# Mutating a minibinder against carbon monoxide dehydrogenase

The target is carbon monoxide dehydrogenase from Alphaproteobacteria, possibly a single domain of it.

Target sequence: MEMQDRQIIAAPRLTVFEAILTPEMLKACIPGAEEVTGSPDEGFEAVVVQKVGPVKAKFKGAVTMEDVVPGSSLRLIGEGKGGAAGFAKGTAVITLADHPDGCELVYTVEAKIGGKIAQLGSRIIDGFAKKMADQFFERFKGELEGVAQS

Starting binder sequence: EEYTEEDVKRIFRVFRTVKSPKMKKLLRFVEKNGGFSPEELFLMLFFFIMLVLNPEEEEEEEEQ

The two are predicted to dock like this:
């Protein structure tokens, strides 16, 4: 599964780059995140809680970073395995460039999925992944553009 | 980016294959309410994926 999208963020490129590496920003941007710890060198660990109606689940996820070019680009790698039930592995490459209105952020996501998750089919999985990315970057943009405003 | 009616049918067909008390409770809730919003559908998908990836680690945080 592969997808690419583009955002213009009204903030300087270096500010955007540093924010991506910040556990506090990741916590603010990941839907349901209650805790994010770690660093770019060690990788990040996120505690995510999702509540839908009468049910609630708590999940701990991990993301590592590779190929970091300061101020310019980086690669995120995440993986989850449920044995025979399913698995997911994702790679996201993020690139940043200066833009007259702030910063251009381009991301490319590839994912491998299996088991019960793959039974949803590519259309549904692609839709979910796009929605996740849209929510993350919408929150991210809001946090950075709202810095002078509250 | 909206899911079609066929997408929704497939999503719930897959949800029904999961043998989890939490998933069964969620499905009963949706049936009782007679529907759900697009945001609720997104959260249900997220919940399903989390449940599949970590079946052993949710016991201490379950609601009644």
């Amino acid at each position: 599964m592969e997808m690419q999208d583009r955002q213009i963020i009204a903030a300087p490129r270096l500010t955007v780059f540093e924010a991506i590496l910040t556990p506090e920003m990741l916590k603010a941007c990941i839907p349901g995140a209650e805790e994010v710890t770690g660093s770019p060198d060690e990788g990040f660990e996120a505690v995510v809680v999702q509540k839908v109606g009468p049910v609630k689940a708590k999940f701990k996820g991990a993301v590592t970073m590779e190929d970091v070019v300061p101020g310019s680009s980086l690669r995120l790698i995440g993986e989850g395995k449920g044995g025979a039930a399913g698995f997911a592995k994702g790679t996201a490459v993020i690139t940043l460039a200066d833009h007259p209105d702030g910063c251009e952020l381009v991301y490319t996501v590839e994912a491998k999925i299996g088991g019960k998750i793959a039974q949803l089919g590519s259309r549904i999985i692609d839709g979910f992944a796009k929605k996740m990315a849209d929510q993350f970057f919408e929150r991210f943009k809001g946090e950075l553009e709202g810095v002078a405003q509250s | 980016e909206e899911y079609t009616e066929e997408d929704v049918k497939r999503i719930f067909r897959v949800f029904r294959t999961v043998k989890s008390p939490k998933m069964k409770k969620l499905l009963r809730f949706v049936e009782k309410n007679g529907g759900f919003s697009p945001e609720e559908l997104f959260l249900m998908l997220f919940f399903f994926i989390m449940l599949v990836l970590n079946p052993e680690e949710e016991e201490e945080e379950e609601e009644q």

All structures and outcomes here are a model's predictions, unverified by experiment.

## Helix 3 and the target's strands

The first variant carries E40L and E61Y. In the starting binder, our initial baseline, E40 on helix 3 grazes target V52, while E61 in the tail has no lasting contact.

For this variant, we'd expect binding on par with the baseline's. L40 still only grazes target V52 and Y61 finds no partner, so the added hydrophobic surface probably stays exposed. Neither mutation is kept.

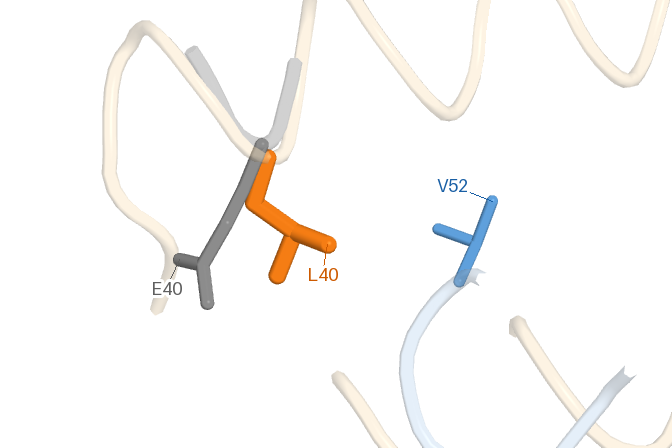
E40L beside target V52, with the old side chain gray, the new one orange and target residues blue. Each close-up shows one of several predicted models, with close polar atoms joined by dashes; the description keeps to bonds found in a majority of the models.

Next come D7F and F47E. Binder D7, on helix 1, forms a salt bridge with target R123 and touches I124. Binder F47, on helix 3, lies across target V52, V55, K56 and A57.

Where these mutations are made, predicted affinity drops steeply, and the baseline stands. The binder has no reliable placement. Burying a carboxylate among nonpolar groups is a likely cause, though losing the salt bridge could contribute.

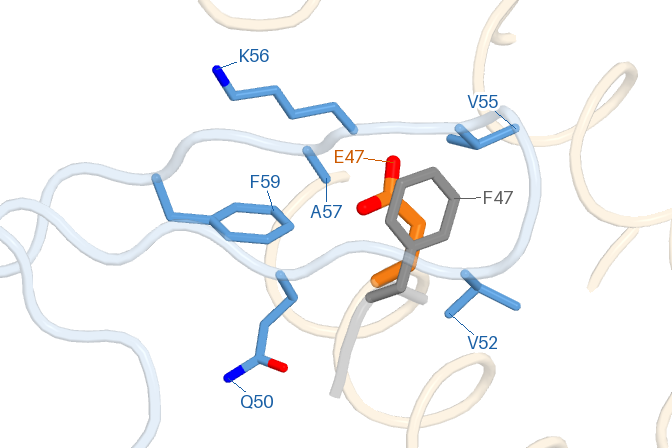
F47E with target Q50, V52, V55, K56, A57 and F59.

Another variant pairs V52L with E60L. The binder's own V52, on helix 3, meets target A85, G86 and I117, while its tail residue E60 has no steady partner.

This binder is predicted to outperform the baseline in binding the target, and both mutations carry forward. L52 rests against target K116 and I117, and L60 brushes target K58. The longer side chain at 52 may fill its site better, but the mutations share the credit.

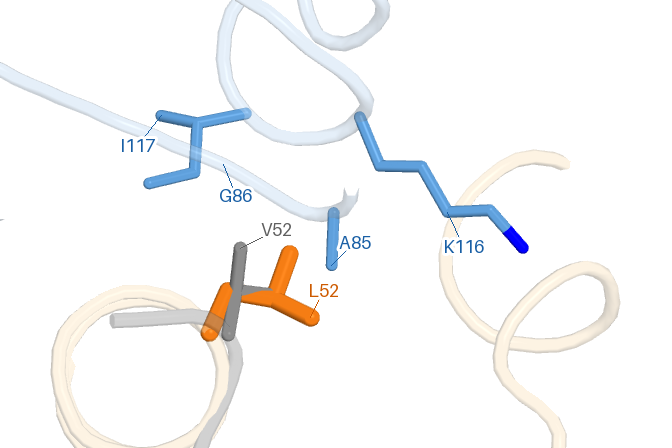
Binder V52L among target A85, G86, K116 and I117.

## Around the target helix from K116 to F128

R10Y, L60Y and E62W are tried together. Binder R10, on helix 1, hydrogen-bonds to the backbone of target Q119 and L120 and leans on L120 and I124. In the tail, L60 skims target K58 and E62 is unengaged.

In silico, affinity declines relative to the baseline, so the variant is dropped. Y10 keeps the bond to target Q119 but loses that to L120, and neither tail aromatic settles on the target. Binder T17 and F48 also lose interactions with target K116. These small losses may add up.

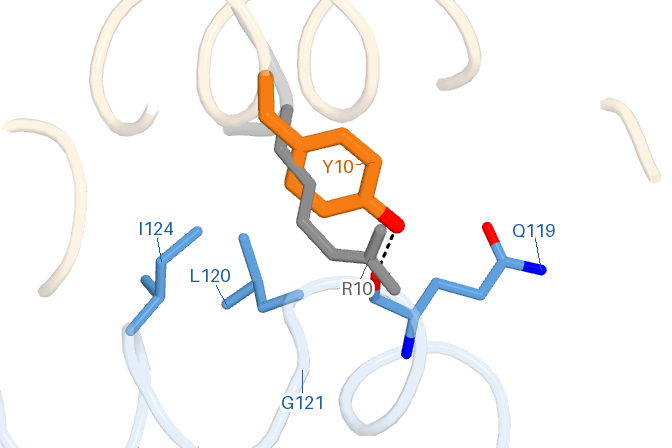
R10Y with target Q119, L120, G121 and I124.

R10Y appears again, now with L45Y. Binder L45, on helix 3, nestles among target L120, I124 and F128, close to the stretch that binder R10 holds.

In this variant, modelled recognition of the target is far poorer, and the baseline stays. No convincing complex forms. Since the previous Y10 variant still docks, suspicion falls on Y45, whose bulk and hydroxyl may not fit this nonpolar site.

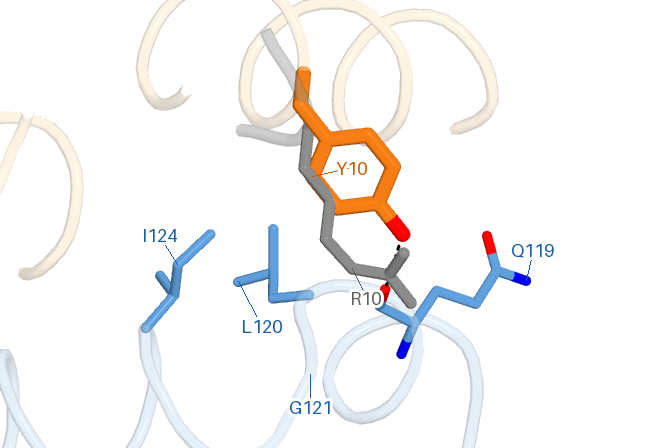
R10Y near target Q119, L120, G121 and I124.

The next set is T17Y, L51I and L60Q. Binder T17, on helix 1, touches target K116 and hydrogen-bonds to it through the backbone. L51 on helix 3 meets target F59, and L60 lightly contacts target K58.

For binding to the target, the set is predicted to be detrimental, and it is discarded. Y17 reaches target K116 and Q119 without the hydrogen bond, I51 retains target F59, and Q60 disengages. Binder F48 and N54 lose target K116 and F59, respectively. A looser hold around target K116 is one plausible cause.

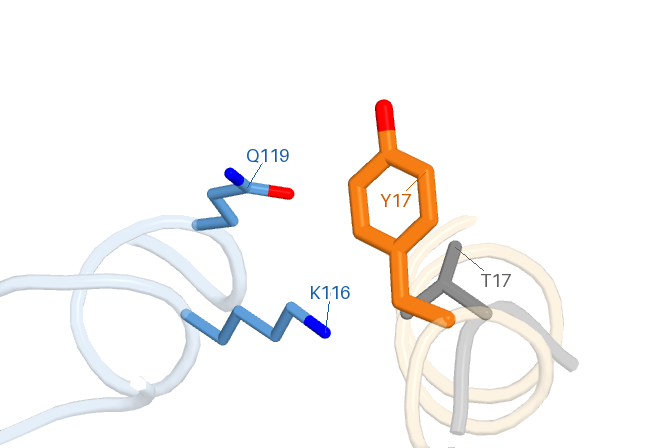
T17Y beside target K116 and Q119.

Now consider L45D with E61R. Binder L45 sits against target L120, I124 and F128, while binder E61 has no regular contact.

For this variant, we'd expect much weaker binding than the baseline's, so neither mutation stays. The model cannot place the binder with confidence. Aspartate is costly to strip of water, and together with L45Y, this suggests that position 45 needs a moderately sized hydrophobic residue.

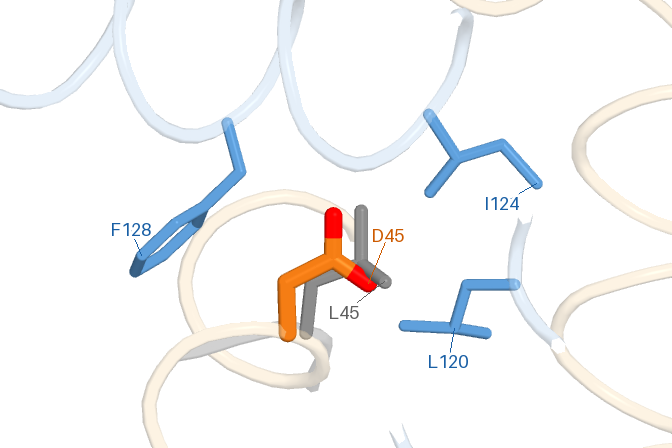
L45D with target L120, I124 and F128.

## The binder's ends and helix 2

Y3F, K22L and E62V form the next variant. Binder Y3, in the opening loop, touches target I124 and G127 and hydrogen-bonds to the backbone of I124 and F128. K22 on helix 2 bonds to the backbone of target K56, and binder E62 lacks a stable partner.

With these mutations, computed affinity climbs, and the variant becomes the baseline. F3 contacts target I124, L22 meets target V55, and V62 brushes target P54 and K56. Binder F46 gains target V48 and F59, and F47 gains target Q50, though N54 loses target F59. Better nonpolar packing may outweigh the lost hydrogen bonds, but no mutation can be singled out.

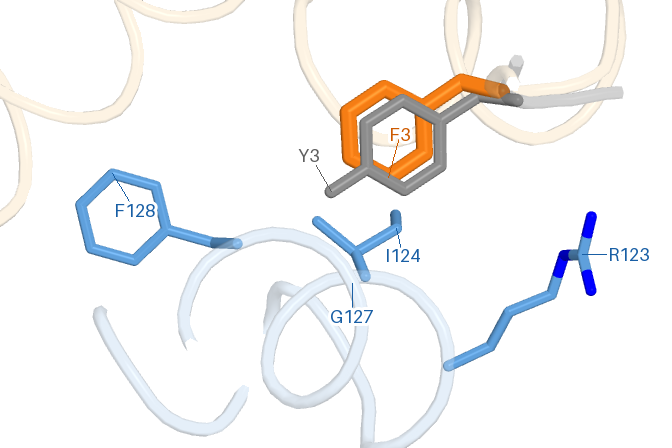
Y3F with target R123, I124, G127 and F128.

L22E comes with F48V and L53A, both on helix 3. Binder L22 touches target V55, F48 covers target K116, I117 and L120, and L53 fits against target G80, F87, A88 and I117.

This binder is expected to underperform the baseline in binding the target and is set aside. E22 still reaches target V55, but V48 has no steady contact and A53 only skims its surroundings. The shorter side chains probably leave gaps near target I117, and the new charge may add to the cost.

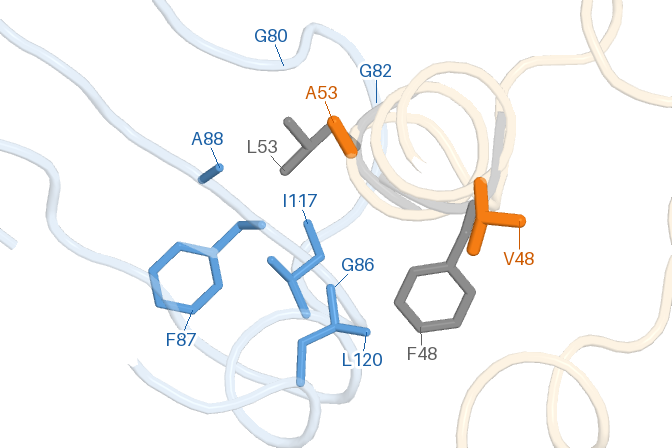
L53A and F48V with target G80, G82, G86, F87, A88, I117 and L120.

## The middle of helix 3 and its flanks

M44I is paired with E57P. Binder M44, on helix 3, makes glancing contact with target V52, and E57 in the tail holds nothing consistently.

In silico, affinity falls far below that of the baseline, which is retained. I44 still grazes target V52, and P57 gains target A57 and F59. However, binder L26, L43 and L45 lose target V55, V52 and L120, respectively. A rigid proline or a β-branched isoleucine might shift the binder, but the contacts don't readily explain so large a drop.

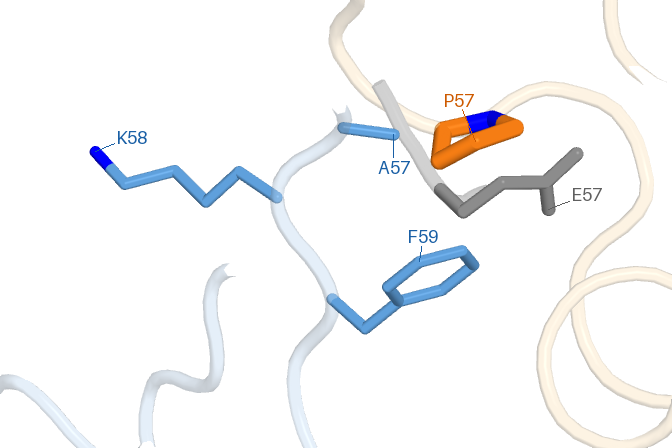
E57P near target A57, K58 and F59.

The following variant combines F3S, E40D and F46L. Binder F3 touches target I124, and E40 now rests on target V52. Binder F46, on helix 3, spans target V48, Q50, F59, F128 and M132.

Here, predicted recognition is much poorer, and nothing is kept. S3 and D40 lose their partners, and L46 no longer reaches target V48 or F59. Binder D7 and R10 also give up contacts. Phenylalanine may bridge the target's strands and helix better than leucine, although all three shortened side chains could matter.

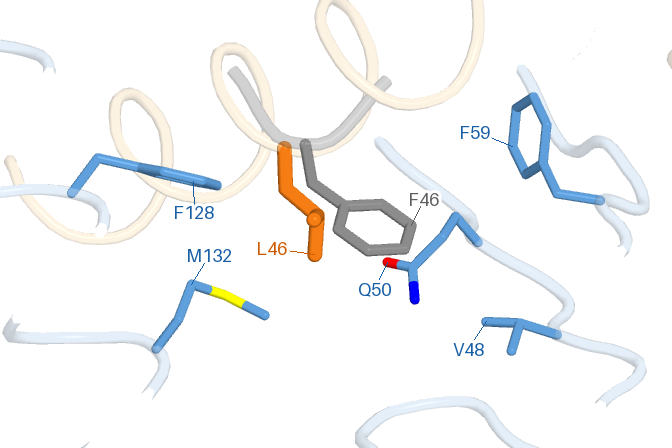
F46L among target V48, Q50, F59, F128 and M132.

## Helix 1 and the ends of helix 3

Next are R10T and P38D. Binder R10 bonds to the backbone of target Q119 and L120 and lies along L120 and I124. P38, early in helix 3, just reaches target K131.

For binding, the pair is computed to be detrimental, leaving the baseline unchanged. T10 keeps only target I124, while D38 remains at the fringe of target K131. The lost hydrogen bonds are a tempting explanation, but replacing proline could instead alter the start of the helix.

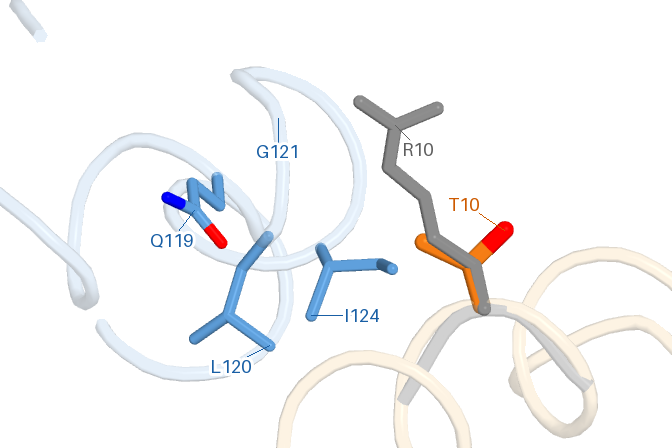
R10T with target Q119, L120, G121 and I124.

D7E, L51Y and L52V are then made together. Binder D7 pairs with target R123 and touches I124, and L51 meets target F59. Binder L52 contacts target A85, K116 and I117 and shares a backbone hydrogen bond with G82.

We'd expect this variant to bind about as well as the baseline, which stays. E7 keeps target I124 without the salt bridge, Y51 disengages, and binder V52 returns to target A85, G86 and I117. Apparently neither the salt bridge nor either leucine is indispensable in this combination.

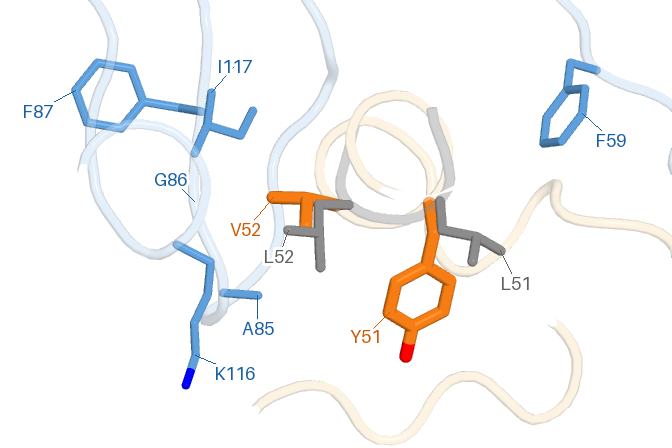
L52V and L51Y with target F59, A85, G86, F87, K116 and I117.

D7A and L52A revisit two of those sites, joined by F47D. In the baseline, binder F47 stretches over target Q50, K51, V52, V55, A57 and F59.

Where these mutations are made, modelled affinity plunges, and the variant is rejected. No dependable bound arrangement emerges. As with F47E, an acid in place of the ring is the likeliest culprit, though the alanines also remove contact surface.

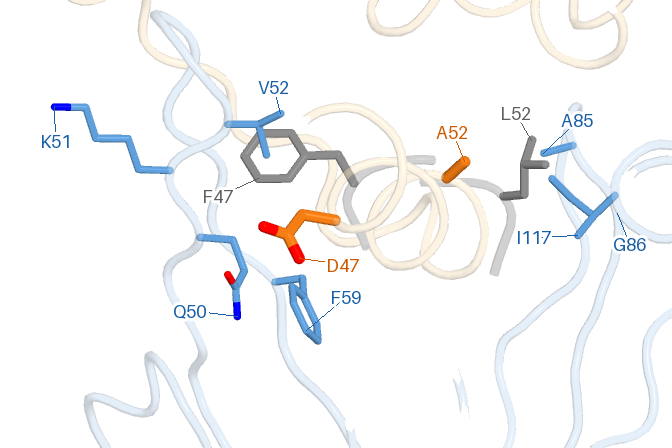
F47D and L52A with target Q50, K51, V52, F59, A85, G86 and I117.

## Around the target's Q50 to F59 hairpin

E1D is combined with L43E. Binder E1 grazes target R123, and L43 on helix 3 lies against target Q50 and V52.

This binder is predicted to match the baseline in binding the target and is not adopted. D1 brushes target M1, while E43 still contacts target V52. Position 43 may be exposed enough for glutamate to lay its carbons on the target while keeping its charge in water.

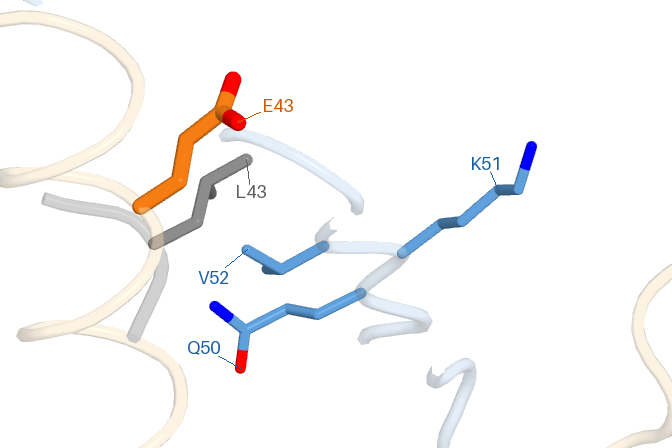
L43E beside target Q50, K51 and V52.

R10T returns, this time with K25R. Binder R10 holds the backbone of target Q119 and L120, and K25 on helix 2 leans on target V55.

In silico, affinity is level with that of the baseline, which remains. T10 again keeps only target I124, and R25 just skims target V55, while binder L22 and M44 gain contact with target A57 and V52, respectively. Losing the R10 hydrogen bonds therefore seems tolerable. P38D may explain the earlier decline, or this variant may compensate for the loss.

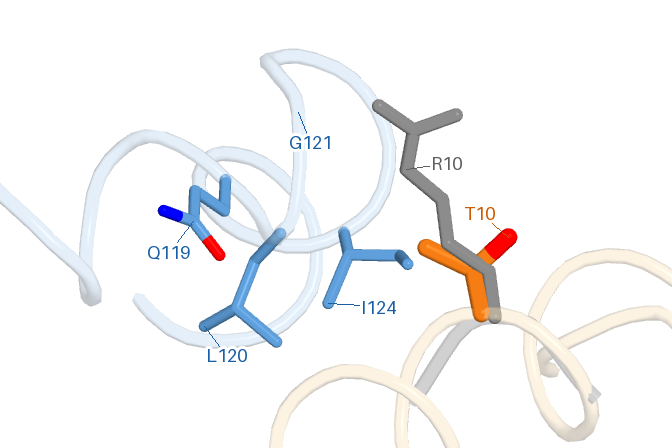
R10T near target Q119, L120, G121 and I124.

F47N and L52P both alter helix 3. Binder F47 lies across the target's hairpin, and L52 engages target G82, A85, K116 and I117.

In this variant, expected recognition is far poorer, so the baseline holds. N47 retains only target F59. P52 contacts target G86, F87 and I117, and its backbone hydrogen bond moves to target K81. Losing the ring probably uncovers the hairpin, and proline may also distort the helix.

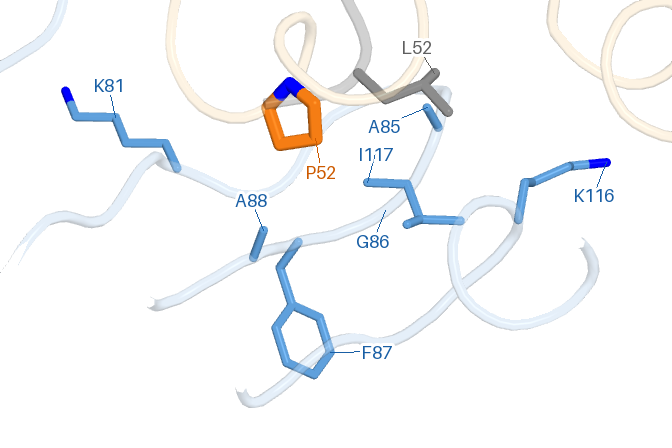
L52P with target K81, A85, G86, F87, A88, K116 and I117.

Another variant brings E2H, E40R and F42I. Binder E2 brushes target R123, E40 touches target V52, and F42 on helix 3 covers target F128, K131, M132 and Q135.

For binding to the target, the combination is predicted to be detrimental and is not kept. H2 and R40 preserve the old contacts, but I42 loses target M132 and Q135. Its shorter reach is a likely cause, though the charge changes may contribute.

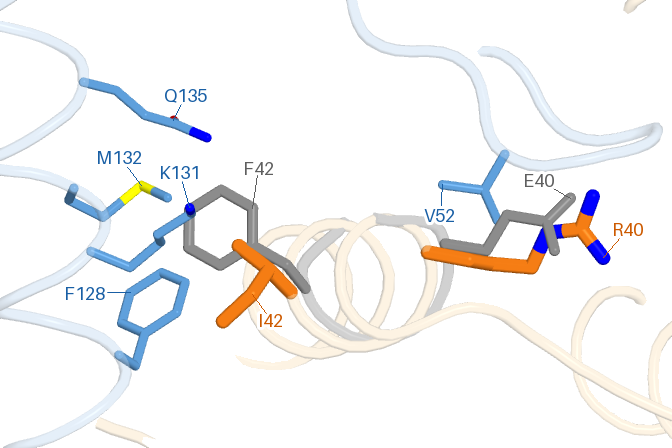
F42I and E40R with target V52, F128, K131, M132 and Q135.

## The whole interface

The best design overall carries Y3F, K22L, V52L, E60L and E62V. It has a confidently modelled interface and is predicted to bind better than the starting binder.

Final binder sequence: EEFTEEDVKRIFRVFRTVKSPLMKKLLRFVEKNGGFSPEELFLMLFFFIMLLLNPEEEELEVEQ

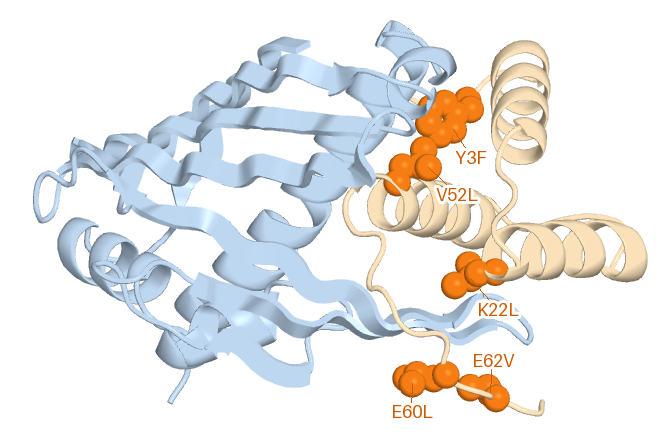
The final complex, with the target pale blue, the binder pale orange and side chains that differ from the start as orange spheres.

The predictions favor a broad hydrophobic face on helix 3, although every variant combines mutations, so preferences at single positions are inferred. Aromatic rings suit binder position 42 against the target's helix, 46 between helix and strands, 47 across the hairpin, and 48 beside target I117. Leucine suits binder position 45, near target L120, I124 and F128, and position 53, near target F87 and A88. Position 52 accepts leucine or valine.

Around this core, the favored binder has F3 against target I124 and L22 against target V55. The edges appear more forgiving: binder positions 7, 10, 25, 40, 43 and 51 each change in at least one variant without a predicted cost. Aromatics in the tail find no steady partner.

The predictions argue against acidic or small polar residues at binder position 47, aspartate or tyrosine at 45, and smaller side chains at 42, 46, 48 and 53. They also suggest caution with proline at 52 or 57.